Client: The target is a DUF1310 family protein from Carnobacteriaceae: MKKIIKYATALSTIVLAGTAYQYKKQLDKQHLCDTILSNAKTDSRLQGHVVGSFINMTKEYSDVFDMNVFVGGVTTTQYTYDFVADAQTGALLALHQQIRL

The starting nanobody, numbered sequentially along its chain, is: EVQLVESGGGTVQPGGSLRLSCEVSGTARFILRAGWDRQAPGKQRELVATIVGKSLTFYADSVKGRFAISRDKDKNTVYLEMNNLKPEDTAVYYCDVVFIPDGTRRTSSSWGQGTQVTVSS

Consultant: All structures and outcomes here are model predictions, untested by experiment.

Client: With Lys54Phe/Ser55Phe/Ser109Arg, would the binder hold the target more firmly?

Consultant: No, far less firmly, the model predicts. In the starting CDR2, Lys54 rests against target Glu60 and Ser55 hydrogen-bonds to target Asn56, while Ser109 in CDR3 grazes target His96. The variant has no reliable binding position, so the cause is unclear.

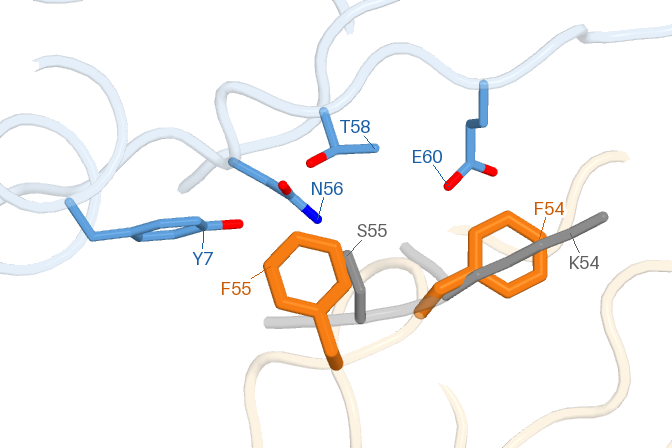
Ser55Phe and Lys54Phe near target Asn56, Thr58 and Glu60, with old side chains gray, new ones orange and target residues blue. In every panel, a dashed line is a polar contact in that particular model; the text goes by what most predictions agree on, which may be fewer bonds.

Client: Does Arg105Gly/Ser109Arg leave binding unchanged?

Consultant: No, predicted binding goes down. Arg105 in CDR3 hydrogen-bonds to the backbone of target Val64 and lies against target Phe65. Glycine gives up that hold, and Arg109 only skims the target's tail. Either change could be responsible.

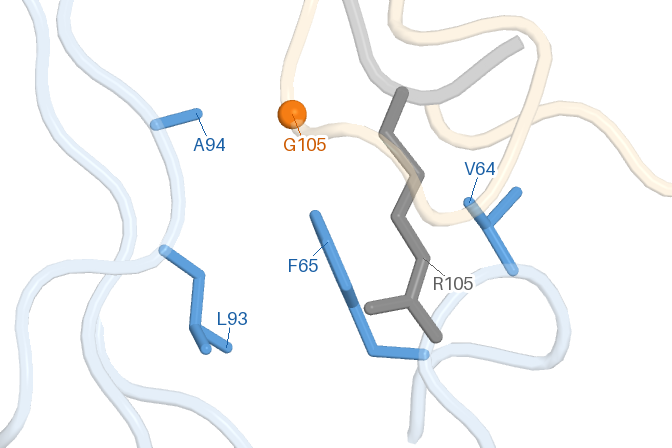
Arg105Gly with target Val64, Phe65, Leu93 and Ala94.

Client: Where does Thr104Ser stand against the current lead?

Consultant: Level in predicted binding, so the lead stays. Both residues at this CDR3 position merely brush target Val64. Binder Arg29 loses its salt bridge to target Asp63, apparently at little cost.

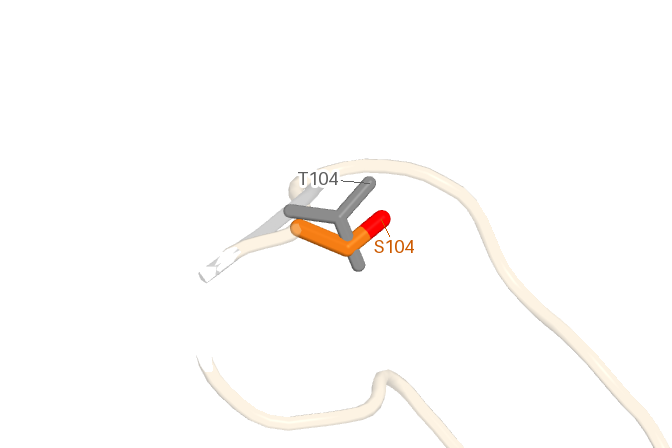
Thr104Ser, with the old binder laid onto the new pose and no target residue close enough to draw.

Client: True or false: Val98Tyr boosts affinity.

Consultant: False; predicted affinity falls sharply. Val98 in CDR3 sits against target Asp82 and His96. With tyrosine, no dependable pose emerges, perhaps because the ring needs too much room.

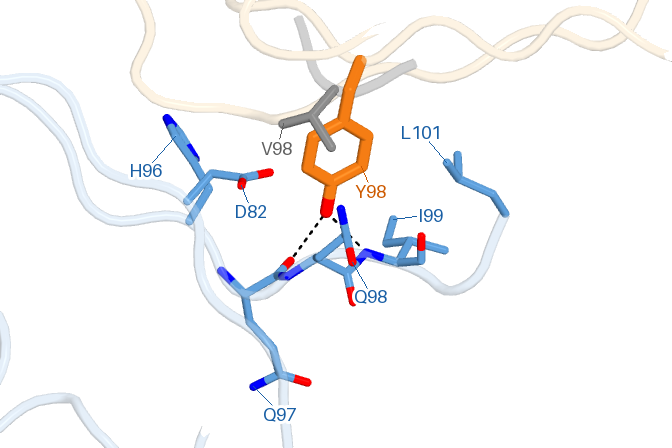
Val98Tyr with target Asp82, His96 and Gln98.

Client: How does Val98Ala change binding?

Consultant: It boosts predicted binding and becomes the current lead. Alanine touches target Asp82 and His96 only lightly. Binder Arg33 now reaches target Gln98, though binder Thr107 loses its hydrogen bond to His96. I infer that a smaller side chain lets the surrounding surfaces fit better.

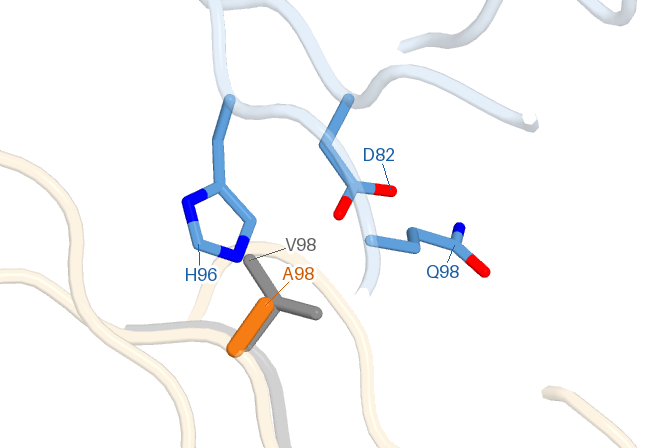
Val98Ala with target Asp82, His96 and Gln98.

Client: Would Ser108Gly give a firmer hold?

Consultant: No, a far weaker one is predicted. Ser108 in CDR3 grazes target His96, and glycine makes no lasting contact. Other binder residues actually gain contacts, so the interface does not explain the drop.

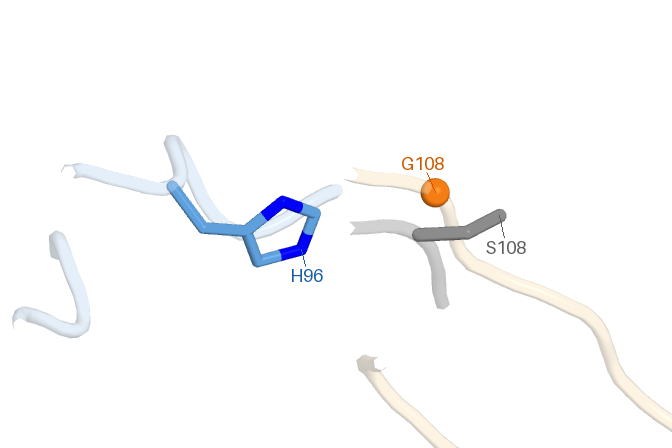
Ser108Gly with target His96.

Client: Does Val52Trp/Lys54Leu/Ser109Gln leave binding as it is?

Consultant: No, predicted binding goes up, making this the current lead. Trp52 in CDR2 keeps valine's contact with target Phe54 and the backbone hydrogen bond to target Asn56, while trading target Val71 for Gly72. Leu54 settles against target Glu60, which lysine only brushed in the previous lead. Gln109's longer amide side chain reaches where serine scarcely did, and the residue hydrogen-bonds to target His96 and the backbone of target Ile99. Any of the three may contribute.

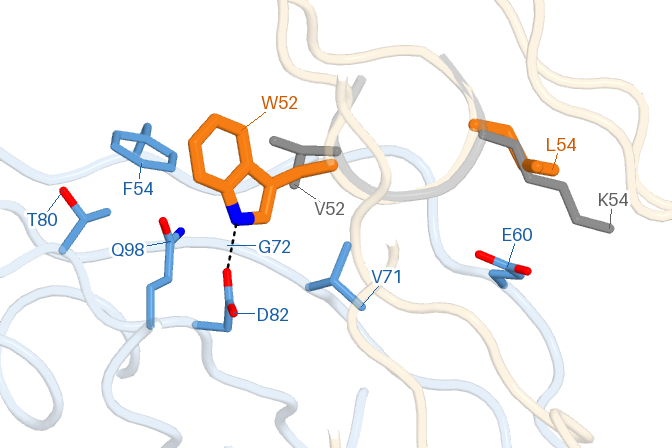
Val52Trp and Lys54Leu with target Phe54, Glu60, Val71 and Gly72.

Client: How does Trp52Thr/Gln109Asp compare with the current lead?

Consultant: It is far behind in predicted binding. Neither new residue keeps a stable contact, so the packing on target Phe54 and the hydrogen bonds to target Asn56, His96 and Ile99 from these positions vanish. Both side chains are shorter, and aspartate cannot donate hydrogen bonds as glutamine does, but their effects cannot be separated.

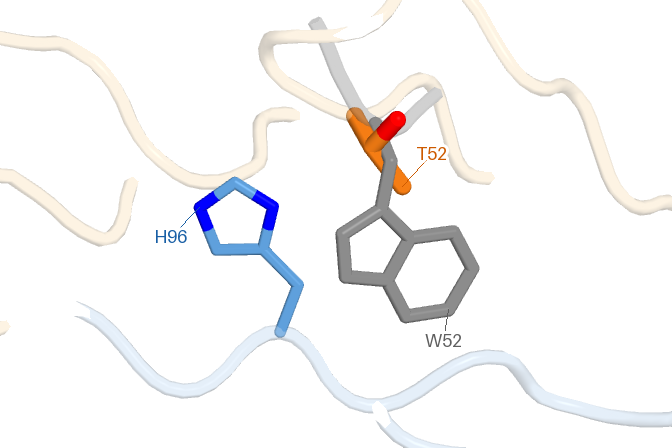
Trp52Thr, with the old binder laid onto the new pose and target His96 drawn.

Client: True or false: Leu32Ile/Ser108Gly raises affinity.

Consultant: True, predicted affinity rises, and this becomes the current lead. Ile32 in CDR1 keeps leucine's hydrophobic contacts with target Val71 and Val84 but leaves the charged Asp82. Gly108 brushes target His96, and binder Thr107 regains its hydrogen bond there. Ser108Gly alone fared badly in an earlier lead, so its effect may depend on its surroundings.

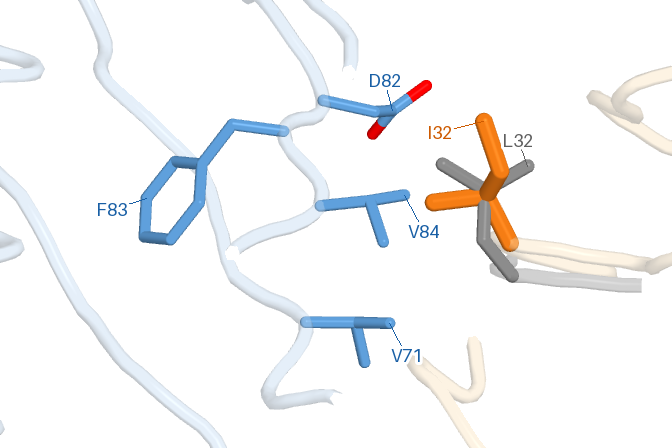
Leu32Ile with target Val71, Asp82 and Val84.

Client: What does Leu56Ile do to binding?

Consultant: It erodes predicted binding. Leu56 in CDR2 lies against target Asn56; isoleucine keeps that contact and adds target Phe54. The contacts offer no reason for the decline.

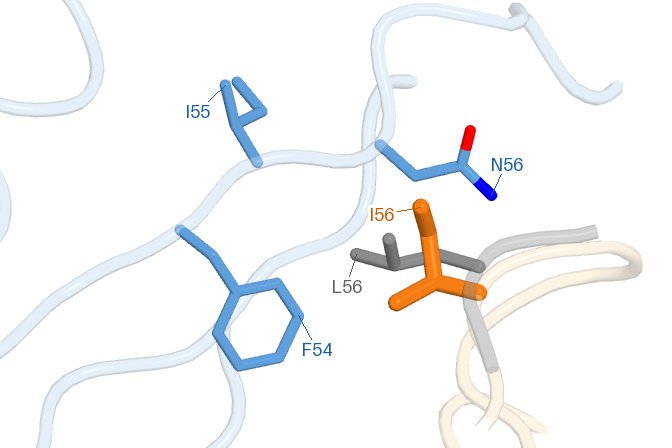
Leu56Ile with target Phe54, Ile55 and Asn56.

Client: Would the binder grip more tightly with Ile32Leu/Leu56Ala/Gln109Ser?

Consultant: No, the predicted grip is much looser. Leu32 swaps target Val71 for Asp82, Ala56 still meets target Asn56, and Ser109 loses glutamine's hydrogen bonds to target His96 and Ile99. Those bonds are a plausible cause, though no change is isolated.

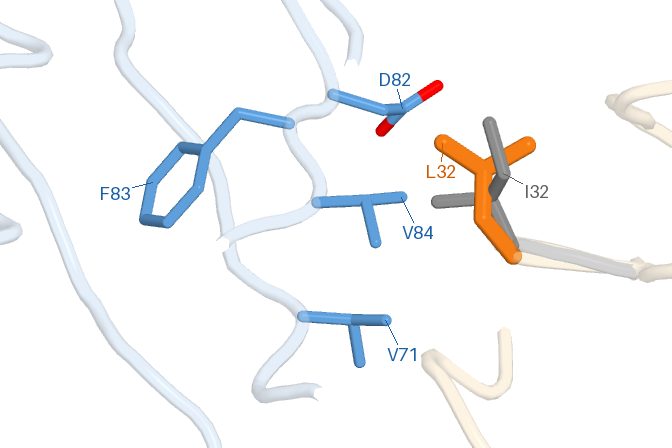
Ile32Leu with target Val71, Asp82 and Val84.

Client: Is binding unchanged by Arg33Thr?

Consultant: Yes, it is predicted to be about the same, and the lead stays. Arg33 in CDR1 forms a salt bridge with target Asp82 and touches target Gln98. Threonine loses both but hydrogen-bonds to Asp82, suggesting that a neutral polar partner is enough.

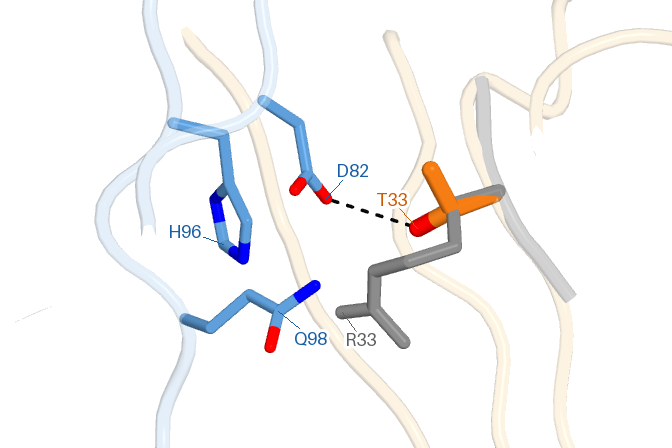
Arg33Thr with target Asp82, His96 and Gln98.

Client: Where does Arg33Leu stand relative to the current lead?

Consultant: Far behind in predicted binding. Leucine touches target Asp82 but offers neither a salt bridge nor a hydrogen bond. Binder Trp52 also loses a hydrogen bond to Asp82, as does binder Gln109 to target His96. Covering a carboxylate without a polar partner is probably costly, which fits threonine's result.

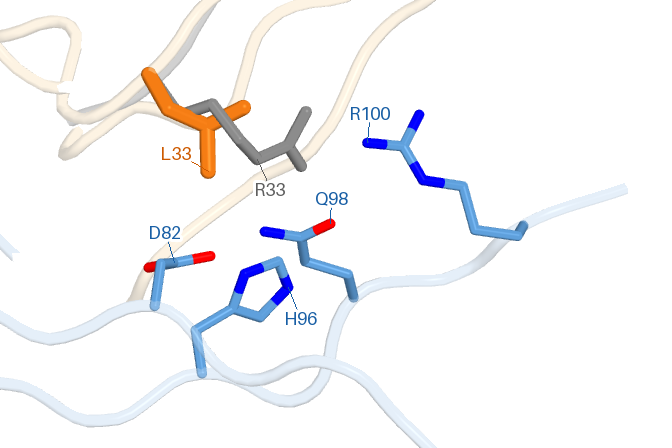
Arg33Leu with target Asp82, His96, Gln98 and Arg100.

Client: True or false: Arg29Ile/Trp52Pro improves affinity.

Consultant: False; predicted affinity stays level, and the lead is kept. In CDR1, Ile29 only grazes target Val64, where arginine made fuller contact. Pro52 gives up target Gly72 and Asp82 but retains the packing on target Phe54 and the backbone hydrogen bond to Asn56. Binder Phe58 also meets that phenylalanine, while binder Ser55 loses its bond to Asn56. A large aromatic at 52 seems optional in this combination.

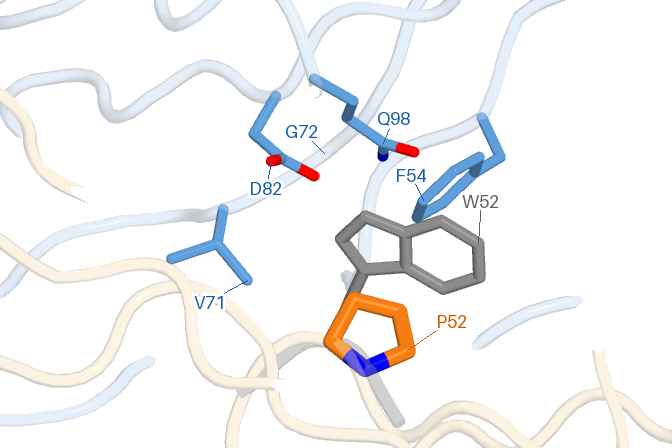
Trp52Pro with target Phe54, Val71, Gly72 and Asp82.

Client: How does Leu54Gly/Ala98Tyr/Thr107Asn affect binding?

Consultant: It severely erodes predicted binding, leaving no trustworthy pose. In the lead, Leu54 contacts target Glu60, while Ala98 and Thr107 flank target His96. Tyr98 gave a similar result alone, so crowding is plausible, but the other changes may matter too.

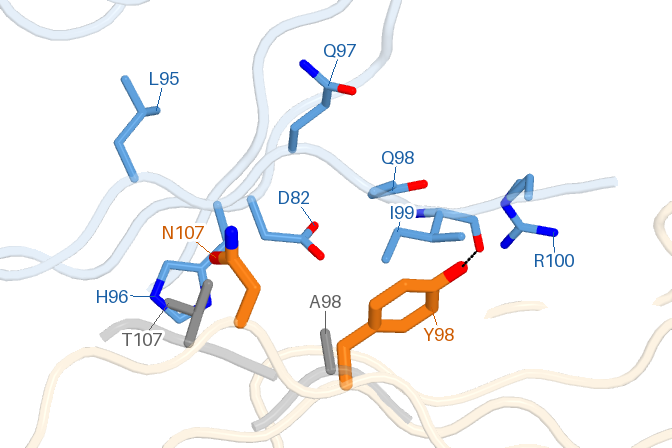
Thr107Asn and Ala98Tyr with target Asp82, His96 and Gln98.

Client: Would Ala98Val/Gln109Ser make the binder hold more firmly?

Consultant: No, far less firmly by prediction. Val98 meets target Asp82 and Gln98 instead of His96, and Ser109 loses glutamine's hold on target His96 and Ile99. Binder Arg45 also leaves target Leu101. Both changes undo parts of earlier gains, and either could be to blame.

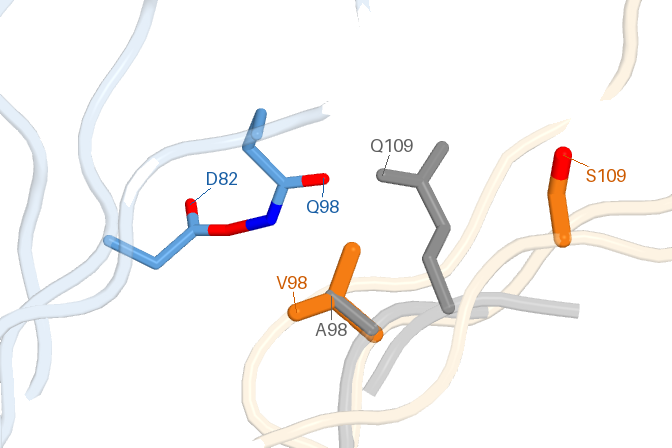
Gln109Ser and Ala98Val with target Asp82 and Gln98, the old binder laid onto the new pose.

Client: Which design is best overall?

Consultant: The current lead, carrying Leu32Ile/Val52Trp/Lys54Leu/Val98Ala/Ser108Gly/Ser109Gln. It is predicted to bind far better than the start, with a confidently modelled interface: EVQLVESGGGTVQPGGSLRLSCEVSGTARFIIRAGWDRQAPGKQRELVATIWGLSLTFYADSVKGRFAISRDKDKNTVYLEMNNLKPEDTAVYYCDVAFIPDGTRRTGQSWGQGTQVTVSS

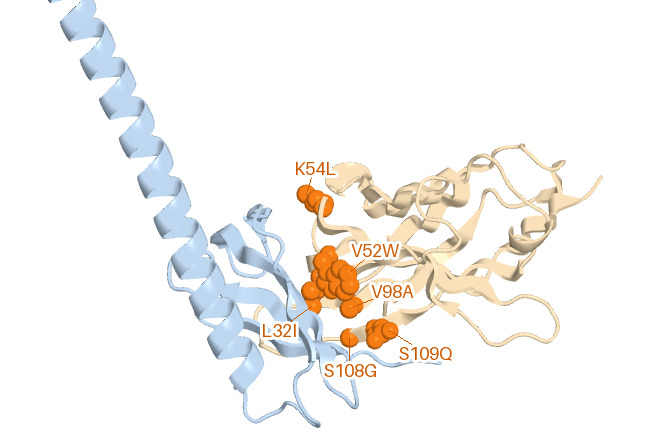
The final complex, target pale blue and binder pale orange, with side chains that differ from the start as orange spheres.

Client: What does this target want from a binder?

Consultant: The predictions favor hydrophobic cover for the target's strands with polar partners alongside. Binder Phe30, never varied, and Ile32 cover target Val71 and Val84. Position 52 does well when it meets target Phe54 and bonds to the target's Asn56 through a backbone hydrogen bond, as tryptophan and proline do. Binder Leu54 and Leu56 rest on target Glu60 and Asn56, respectively.

Target Asp82 favors a hydrogen-bond donor at binder position 33, either arginine or threonine. Around target His96, the predictions favor a small Ala98, with Thr107 and Gln109 supplying hydrogen bonds and Gln109 also reaching target Ile99.

They argue against bulk at 98, leucine at 33 and isoleucine at 56. Shortening Gln109 also looks risky, though it was only tried alongside other changes, and Gly108 is favored only in the combination where it appears here.